Fitting a nanobody to a charged site on a bacterial ferredoxin

This site on a bacterial ferredoxin mixes charge with greasy surface. One helix presents a cluster of lysines beside nonpolar side chains, a neighbouring loop carries an arginine, and a glutamate and tyrosines lie around the edges. Since lysine and arginine offer both a charged tip and a hydrocarbon stem, a binder can meet them by pairing or by packing.

Target sequence: MNCNDNTAVFCDCKTTQTQEFCGNADDNIASNKKLSIELLAIDLSRCNRCIPTAKKLKKALEILRPVAQILGIELEYKETVVFSLEDAKEKALLSSPTIRINGHDTVQNVQESLCESCSSLTQNNIPIDCRDWYYKGKLYSYPPLPMLVEIILKALLNIDDLQPVSQKPLQELPANLMTYFENSLEKKSCG

Starting nanobody: EVQLVESGGGLVQPGGSLRLSCTTSTSSDDIFGMGWYRQAPGKQRELVASITDDGNTYYADSMKGRFTISRDNARNTVFLEMNNLTTEDTAVYYCNALLESEEGGPSDYWGQGTQVTVSS

The two are predicted to dock like this:
């Protein structure tokens, strides 16, 4: 017997003549849907752009965690400090900070401006840029909370269309990041 | 109106210890990080240590092993434990906080400084 909306009490999706009537049963089965959010940054200890970005992102995730739980979507979050030129190429880092959801960069275009705190992490205070964030007609030095909530909520609602990807390593880094890693005061080699 | 209130400076003999503290009146939700800088006479201000709201610490190389930065449970007070002090640690020590400002960007705020003098 096919499961239908009128007789869900007798629905048995594992045994019988019908397979897909058990929408509620699918919701009650352990979900394998994951929304993986990753913050990639060249520094999370001193950078006045990256540190606020991390804090606002964690707040957005806290706000949306109950929603994700009801939707049966596991929220995963990690922070990745990119510590070498080779690491940056491998992770395809174009600008710091970068937010990825299921491997997709959340912002397609890169816009940057001088980041004095990251510049101070280099020998001789070489000018280093960090990512700017554009939202509703205004440019921000870190993403405002409404922007992050909107991005994550859209990803949750479109989870079935958001297939996980792995970025392909870059052959060359953007000049800004190459300059940073070639001149960083913090040597993080030793693979 | 942001205020940073520093305390704990003073005169100490070489090899001694001091504990600095700094409290901000700002809500912990608006604090991205806090830290300590110092400036000796005739020298540039330099970072000593910092701690982010998430607990990530950073120390200048010359302070590692001697100085420890920490914060209270409410995360609006930062402490600097300074051990094995030498005369080269004599400086004015400034509390710093990175806060969300009324203008929606991060801004550095500074205390007035507290004098630390290491002298035999």
């Amino acid at each position: 017997m096919n499961c239908n909306d009128n007789t869900a009490v007798f629905c048995d999706c594992k045994t019988t003549q019908t397979q897909e009537f058990c929408g509620n049963a699918d919701d009650n089965i352990a979900s394998n849907k994951k929304l993986s959010i990753e913050l990639l940054a060249i520094d999370l200890s001193r950078c006045n752009r990256c540190i606020p970005t991390a804090k606002k992102l964690k707040k957005a995730l806290e706000i949306l965690r109950p929603v994700a739980q009801i939707l049966g979507i596991e929220l995963e979050y990690k922070e990745t400090v990119v510590f070498s030129l080779e690491d940056a190429k491998e992770k395809a880092l174009l600008s710091s900070p970068t937010i990825r959801i299921n491997g997709h960069d959340t912002v397609q275009n890169v816009q940057e401006s001088l980041c004095e705190s990251c510049s101070s992490l280099t020998q001789n205070n070489i000018p280093i840029d960090c990512r700017d964030w554009y939202y509703k007609g205004k440019l921000y030095s870190y993403p405002p909370l409404p922007m992050l909530v909107e991005i994550i909520l859209k990803a949750l609602l479109n989870i079935d269309d958001l297939q996980p990807v792995s970025q392909k390593p870059l052959q060359e880094l953007p000049a800004n990041l190459m300059t940073y890693f070639e001149n960083s005061l913090e040597k993080k080699s030793c693979g | 109106e942001v205020q940073l209130v520093e305390s704990g400076g003073g005169l100490v003999q070489p090899g001694g210890s001091l504990r600095l503290s700094c409290t901000t009146s700002t809500s912990s939700d608006d604090i991205f990080g806090m830290g300590w800088y110092r400036q000796a006479p005739g020298k540039q201000r330099e970072l000593v240590a910092s701690i982010t709201d998430d607990g990530n610490t950073y120390y200048a190389d010359s302070m590692k092993g001697r100085f420890t930065i920490s914060r209270d449970n409410a995360r609006n007070t930062v402490f600097l434990e300074m051990n094995n002090l030498t005369t080269e640690d004599t400086a004015v020590y400034y509390c710093n906080a990175l806060l969300e400002s009324e203008e929606g960007g991060p801004s550095d705020y500074w205390g007035q400084g507290t004098q630390v003098t290491v002298s035999s």

Numbering runs sequentially along each chain, without an antibody scheme. All structures and changes in binding described here were computed, and none was measured.

Trial 1. Phe32→Asp + Gly105→Trp was made on the starting design. Phe32, in CDR1, had rested against target Pro52, Lys55 and Tyr142, while Gly105, in CDR3, had only grazed target Ser141 and Tyr142. The pair was predicted to be severely damaging, and the start remained the running best. The variant could not be placed reliably, so its contacts were unknown. Exchanging a packed ring for a carboxylate was a plausible cause, though the bulky tryptophan could also have interfered.

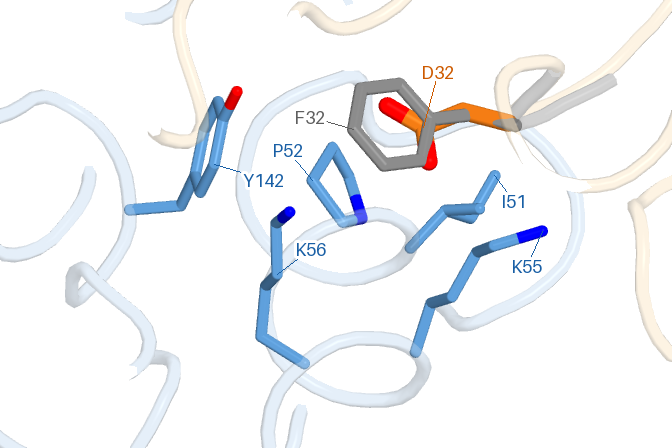
Phe32→Asp, overlaid on the earlier pose near target Pro52, Lys55 and Tyr142, with the old side chain gray, the new one orange and target residues blue. Each close-up shows one of several predicted models, with close polar atoms joined by dashes; only those that persist from model to model count as bonds in the text.

Trial 2. In Asp53→Phe + Gly104→Pro, CDR2 gave up a salt bridge to target Lys55, and CDR3 changed a glycine whose backbone had hydrogen-bonded to target Tyr142. Predicted affinity rose, and both edits entered the running best. Phe53 lay across target Ile51, Ala54, Lys55 and Lys58, while Pro104 packed against target Tyr140 and made a backbone-to-backbone hydrogen bond with Ser141. Covering the helix's hydrocarbon may have been worth more than an exposed ion pair, and proline may have steadied the loop, but their shares could not be separated.

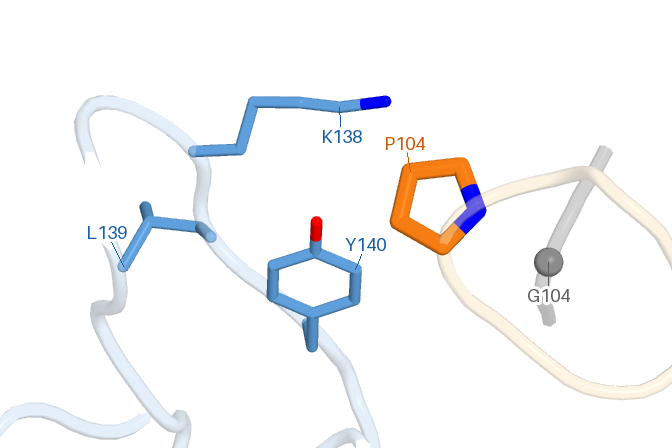
Gly104→Pro beside target Lys138, Leu139 and Tyr140.

Trial 3. Phe53→Ile + Gly105→Asp replaced the ring spanning the target helix and the glycine skimming target Ser141 and Tyr142. This variant ranked far worse than the running best. Asp105 hydrogen-bonded to target Ser141, but Ile53 only brushed Lys55, and the bond from binder Ser50 to target Arg46 disappeared. Hydrophobicity alone seemed insufficient at 53, where the shorter, branched side chain did not cover the same patch.

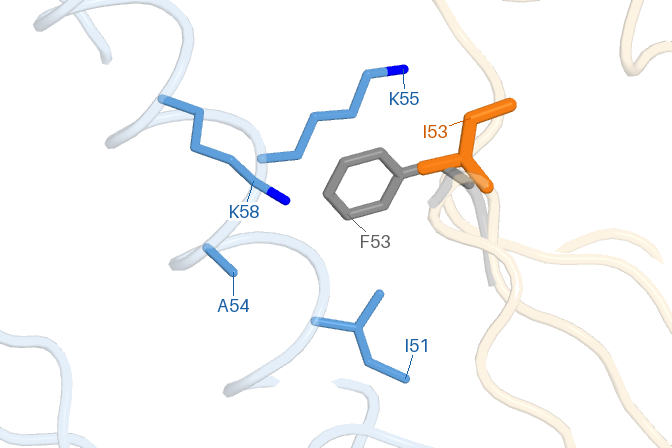
Phe53→Ile facing target Ile51, Ala54, Lys55 and Lys58.

Trial 4. Asp29→Trp + Phe53→Glu altered a CDR1 residue whose backbone had bonded to target Lys55, along with the same helix-covering ring. The result was a poorer predicted binder. Trp29 found no stable contact. Glu53 packed and paired with Lys55, and binder Asp30 gained salt bridges to target Lys56 and Lys59, but the backbone bonds from binder Ser28 and Ile31 to Lys55 went, as did the Ser50 bond. Extra ion pairs apparently did not repay the lost packing and hydrogen bonds.

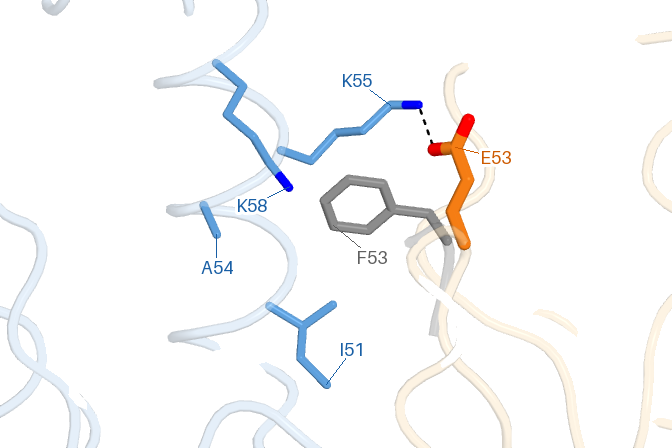
Phe53→Glu with target Ile51, Ala54, Lys55 and Lys58.

Trial 5. Next came Asp30→Asn + Asn56→Arg. Asp30 had been at the fringe of target Lys55, and Asn56, in CDR2, had bonded to the backbone of target Leu44 and leaned on Ser45. The variant was predicted to bind more tightly and became the running best, keeping both edits. Asn30 stayed peripheral, whereas Arg56 laid its stem along Leu44 and Ser45 and formed a salt bridge with target Glu79. That made arginine the likelier contributor, although it was not tested alone.

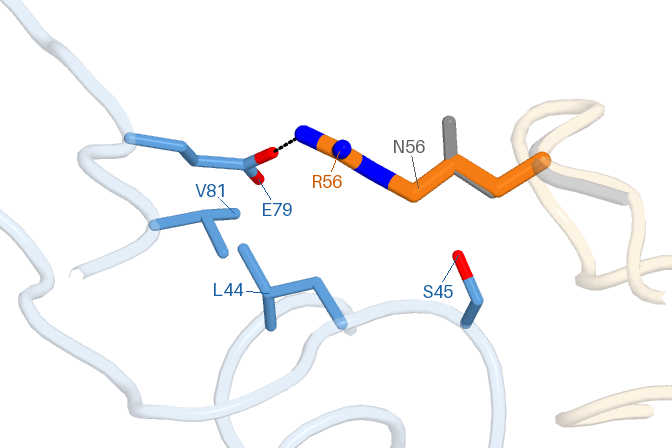
Asn56→Arg among target Leu44, Ser45, Glu79 and Val81.

Trial 6. Phe53→His + Pro106→Phe changed the ring on the target helix and a CDR3 proline seated against target Tyr142. Predicted affinity fell steeply. His53 retained only Lys55, and Phe106 contacted target Asn48, Arg49 and Ser141 instead of Tyr142. Binder Leu98 gained target Pro52, but Pro104 lost its backbone pairing with Ser141 and Ser50 its bond to Arg46. The smaller, polar ring probably covered the helix poorly, and removing proline may have reshaped CDR3.

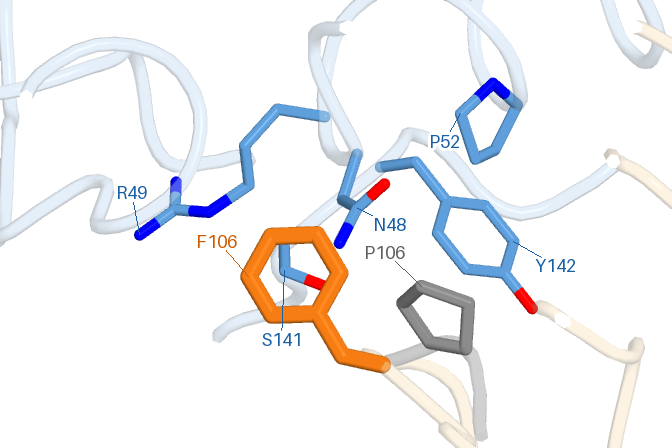
Pro106→Phe near target Asn48, Arg49, Ser141 and Tyr142.

Trial 7. Ile31→Leu + Leu98→Ser involved a CDR1 backbone contact with target Lys55 and a CDR3 side chain resting on target Asn48. The pair ranked worse. Leu31 kept the backbone bond, but Ser98 had no lasting contact; binder Phe32 also left target Lys56, and the Ser50 bond was lost. Serine was probably too short to stand in for leucine's packing.

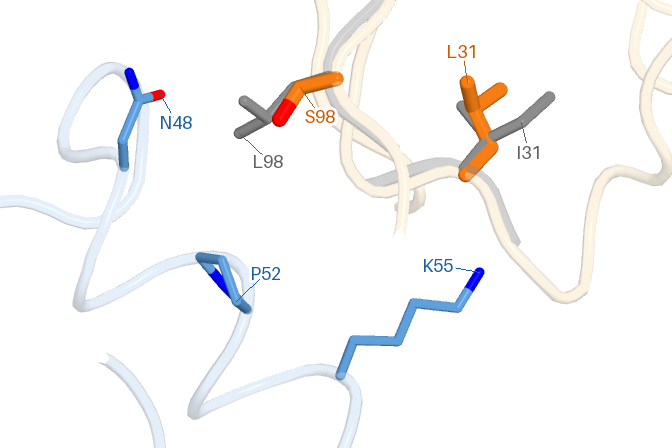
Ile31→Leu + Leu98→Ser with target Asn48, Pro52 and Lys55.

Trial 8. Two CDR2 residues changed in Thr52→Ser + Arg56→Tyr. Thr52 had fitted against target Ser45 and Ile51, and Arg56 had run along target Leu44 and Ser45 to Glu79. Binding was predicted to weaken. Ser52 kept only Ile51, while Tyr56 preserved the packing but met Glu79 with a neutral hydrogen bond. Binder Tyr58 picked up Ser45, but the Phe32 contact with Lys56 and the Ser50 bond lapsed. The missing methyl, the missing charge or both could have accounted for the decline.

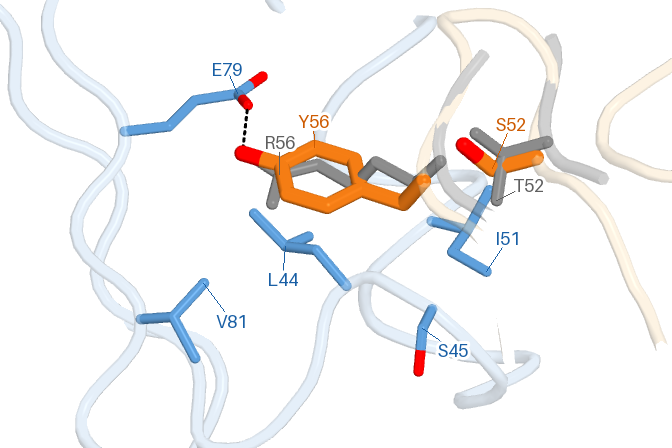
Thr52→Ser + Arg56→Tyr beside target Leu44, Ser45, Ile51 and Glu79.

Trial 9. Asp29→Gln + Gly105→Ser revisited the backbone contact with target Lys55 and the glycine at the margin of target Ser141 and Tyr142. The edits were predicted to be tolerated, ranking about level, and were not carried forward. Gln29 made the same backbone bond, and Ser105 remained marginal. Neither position seemed to need its original side chain, at least with these modest, uncharged substitutes.

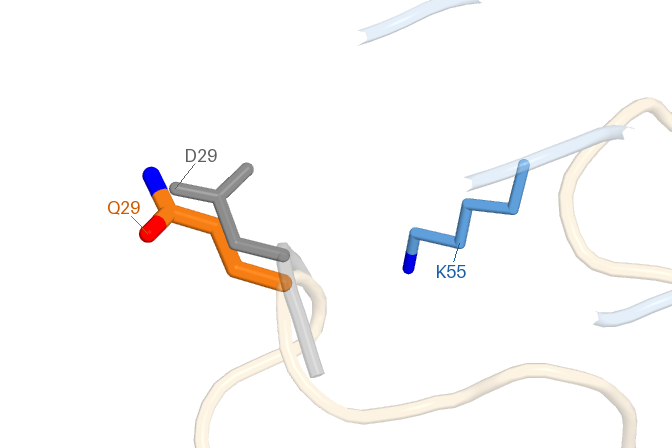
Asp29→Gln next to target Lys55.

Trial 10. Thr52→Ser + Tyr58→Ile again trimmed the threonine on target Ser45 and Ile51, now with a change to the CDR2 tyrosine lying against target Arg46 and Leu121. This was a much poorer predicted binder. Ser52 held only Ile51, and Ile58 touched Ser45 instead of the tyrosine's partners. Binder Ser50 gained packing on Arg46, but Ser28, Phe32 and Pro104 each lost a contact. The fall exceeded that of trial 8, which shared Ser52, suggesting that the broad ring against arginine mattered.

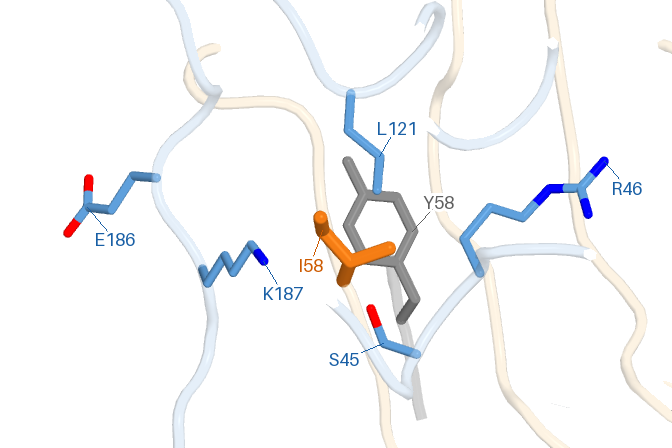
Tyr58→Ile near target Ser45, Arg46 and Leu121.

Trial 11. Phe32→Ile + Tyr58→His replaced two aromatics, the first contacting target Pro52, Lys55, Lys56 and Tyr142, the second target Arg46 and Leu121. Predicted affinity dropped sharply. The nanobody shifted, putting Ile32 against target Asn48, Ile51 and Pro52, and His58 against Ser45. Binder Glu100 and Ser101 made new contacts, but Ser28, Ile31 and Ser50 lost their hydrogen bonds. The two large rings may together have fixed the binder's orientation.

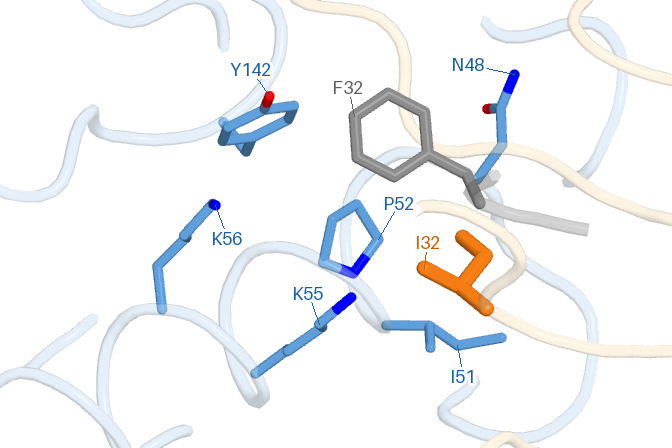
Phe32→Ile with target Asn48, Ile51, Pro52, Lys55 and Tyr142.

Trial 12. Asp54→Ala + Thr57→Ser edited CDR2, where Asp54 had paired with target Lys58 while sitting close to the like-charged Glu79, and Thr57 had scarcely reached target Ser45. The variant ranked far worse. Neither new residue kept a contact, and the Ser50 bond went too. Since threonine had touched so little, the lost salt bridge was the likelier cause, implying that it had outweighed any repulsion from Glu79.

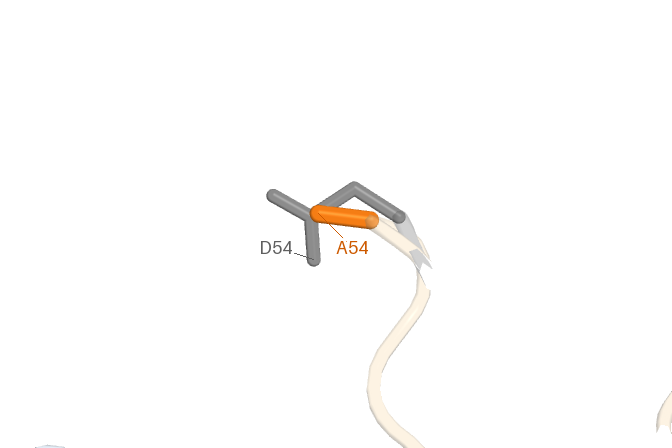
Asp54→Ala, with the earlier binder overlaid on the new pose and no target residue close enough to draw.

Trial 13. Ser50→Gly + Tyr58→Lys changed two CDR2 partners of target Arg46, a hydrogen-bonding serine and the tyrosine that also touched Leu121. The pair was predicted to be damaging. Gly50 made no steady contact, while the binder's new Lys58 packed on Arg46 and formed a salt bridge with target Glu186. Those contacts may explain why this variant suffered less than the others at 58, although the accompanying edits differed.

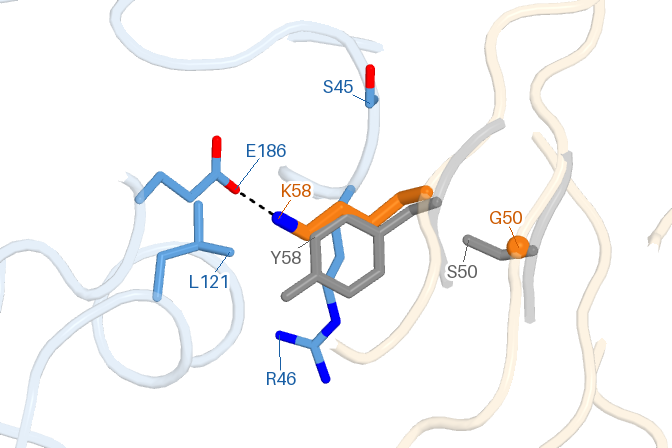
Ser50→Gly + Tyr58→Lys near target Ser45, Arg46, Leu121 and Glu186.

Trial 14. Phe53→Glu + Asp54→Tyr exchanged the ring on the target helix for an acid, and the acid paired with target Lys58 for a ring. Binding was predicted to be far weaker. No dependable pose emerged, so there were no contacts to interpret. Glu53 had been part of a milder loss in trial 4, hinting that replacing Asp54 added to the damage.

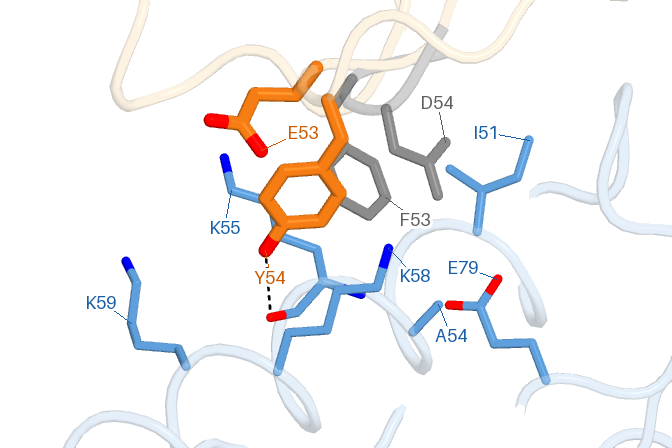
Phe53→Glu + Asp54→Tyr facing target Ile51, Lys55, Lys58 and Glu79.

Trial 15. Asp54→Gly + Pro104→Leu removed the partner of target Lys58 and the proline that had met target Tyr140 and Ser141. The variant ranked much worse, and its placement was too uncertain to assign contacts. Besides deleting a charge, these edits would have loosened two loops, which may have contributed.

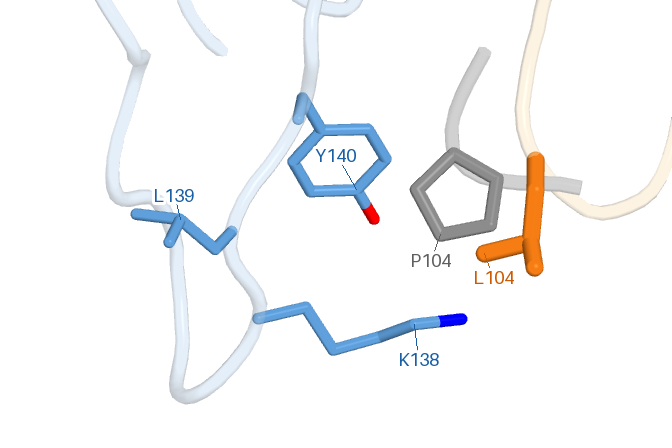
Pro104→Leu, overlaid on the earlier pose beside target Lys138, Leu139 and Tyr140.

Trial 16. Thr52→His + Pro106→Thr replaced the threonine on target Ser45 and Ile51 and the proline on target Tyr142. Predicted affinity fell a long way. His52 kept the packing and added bonds to the backbone of target Leu44 and Ser45, but Thr106 made no stable contact. Binder Ser50 switched from Arg46 to the Ser45 backbone, Arg56 approached the like-charged target Lys58, and Ser28 lost its bond to Lys55. The larger histidine may have displaced CDR2 while CDR3 lost a foothold.

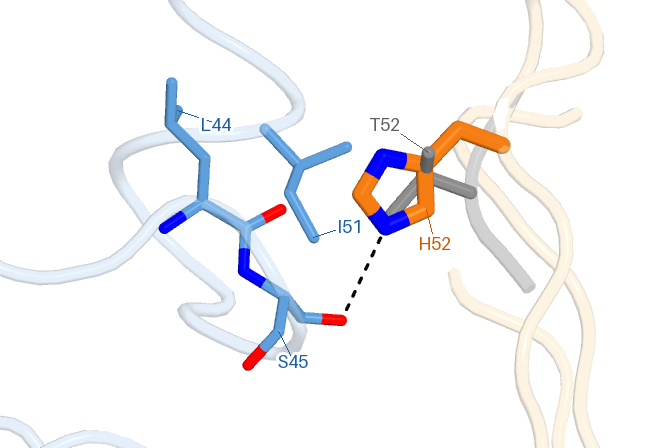
Thr52→His against target Leu44, Ser45 and Ile51.

Trial 17. Thr52→Asn + Leu98→Thr altered the same threonine and the leucine resting on target Asn48. The combination was predicted to be strongly damaging. Asn52 bonded to the backbone of target Leu44 and kept Ile51 but not Ser45, and Thr98 hardly reached Asn48. Binder Glu100 gained packing on target Lys56 as Phe32 lost it, and the Ser50 bond broke. A new backbone bond again seemed a poor trade for the original fit.

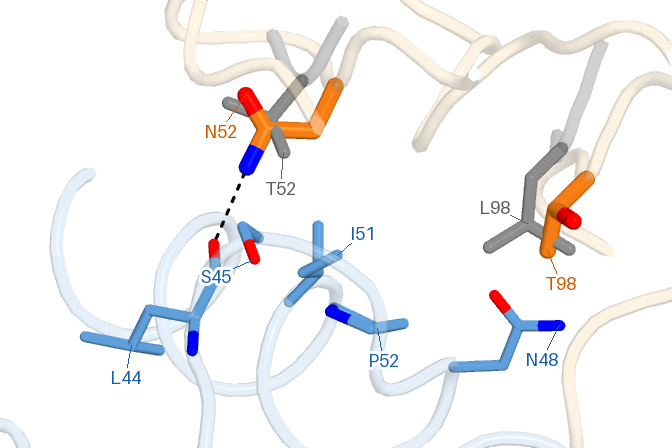
Thr52→Asn + Leu98→Thr with target Leu44, Ser45, Asn48 and Ile51.

The overall best was the trial 5 design, carrying Asp30→Asn + Asp53→Phe + Asn56→Arg + Gly104→Pro. It ranked far better than the start, with a confidently predicted interface.

Final nanobody: EVQLVESGGGLVQPGGSLRLSCTTSTSSDNIFGMGWYRQAPGKQRELVASITFDGRTYYADSMKGRFTISRDNARNTVFLEMNNLTTEDTAVYYCNALLESEEPGPSDYWGQGTQVTVSS

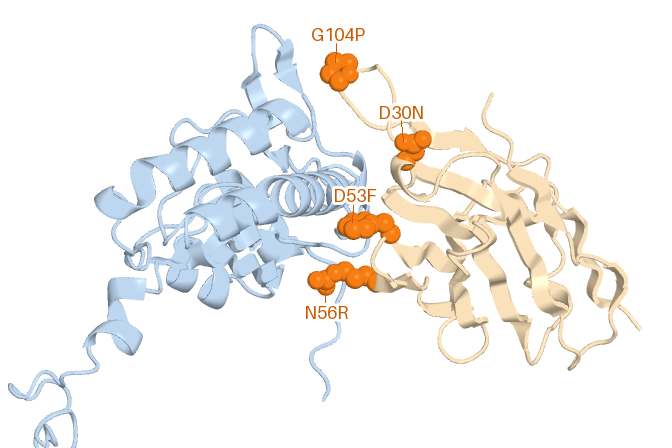
The final complex, with the target pale blue, the binder pale orange and side chains differing from the start as orange spheres.

For this target, the predictions favored broad rings against the basic side chains, with charges placed selectively. On the binder, that meant phenylalanine at 32 and 53 over the lysine-rich helix, and tyrosine at 58 against target Arg46 and Leu121. Aspartate at 54 answered target Lys58, and arginine at 56 reached target Glu79. Compact threonine at 52, leucine at 98 and prolines at 104 and 106 completed the packing. The CDR1 backbone bonds to target Lys55 and Ser50's bond to Arg46 were often missing in poorer variants. Framework Tyr37 and Leu47 also held Arg46, and Glu100 paired with target Lys56, though these three were never varied.

Because edits came in pairs, individual preferences remained inferences. The predictions argued against shrinking the rings, removing the acid at 54, shortening Leu98, replacing Thr52 or either proline, and trading established packing for extra polar contacts. Binder positions 29 and 105 had some latitude, accepting glutamine and serine with little predicted change.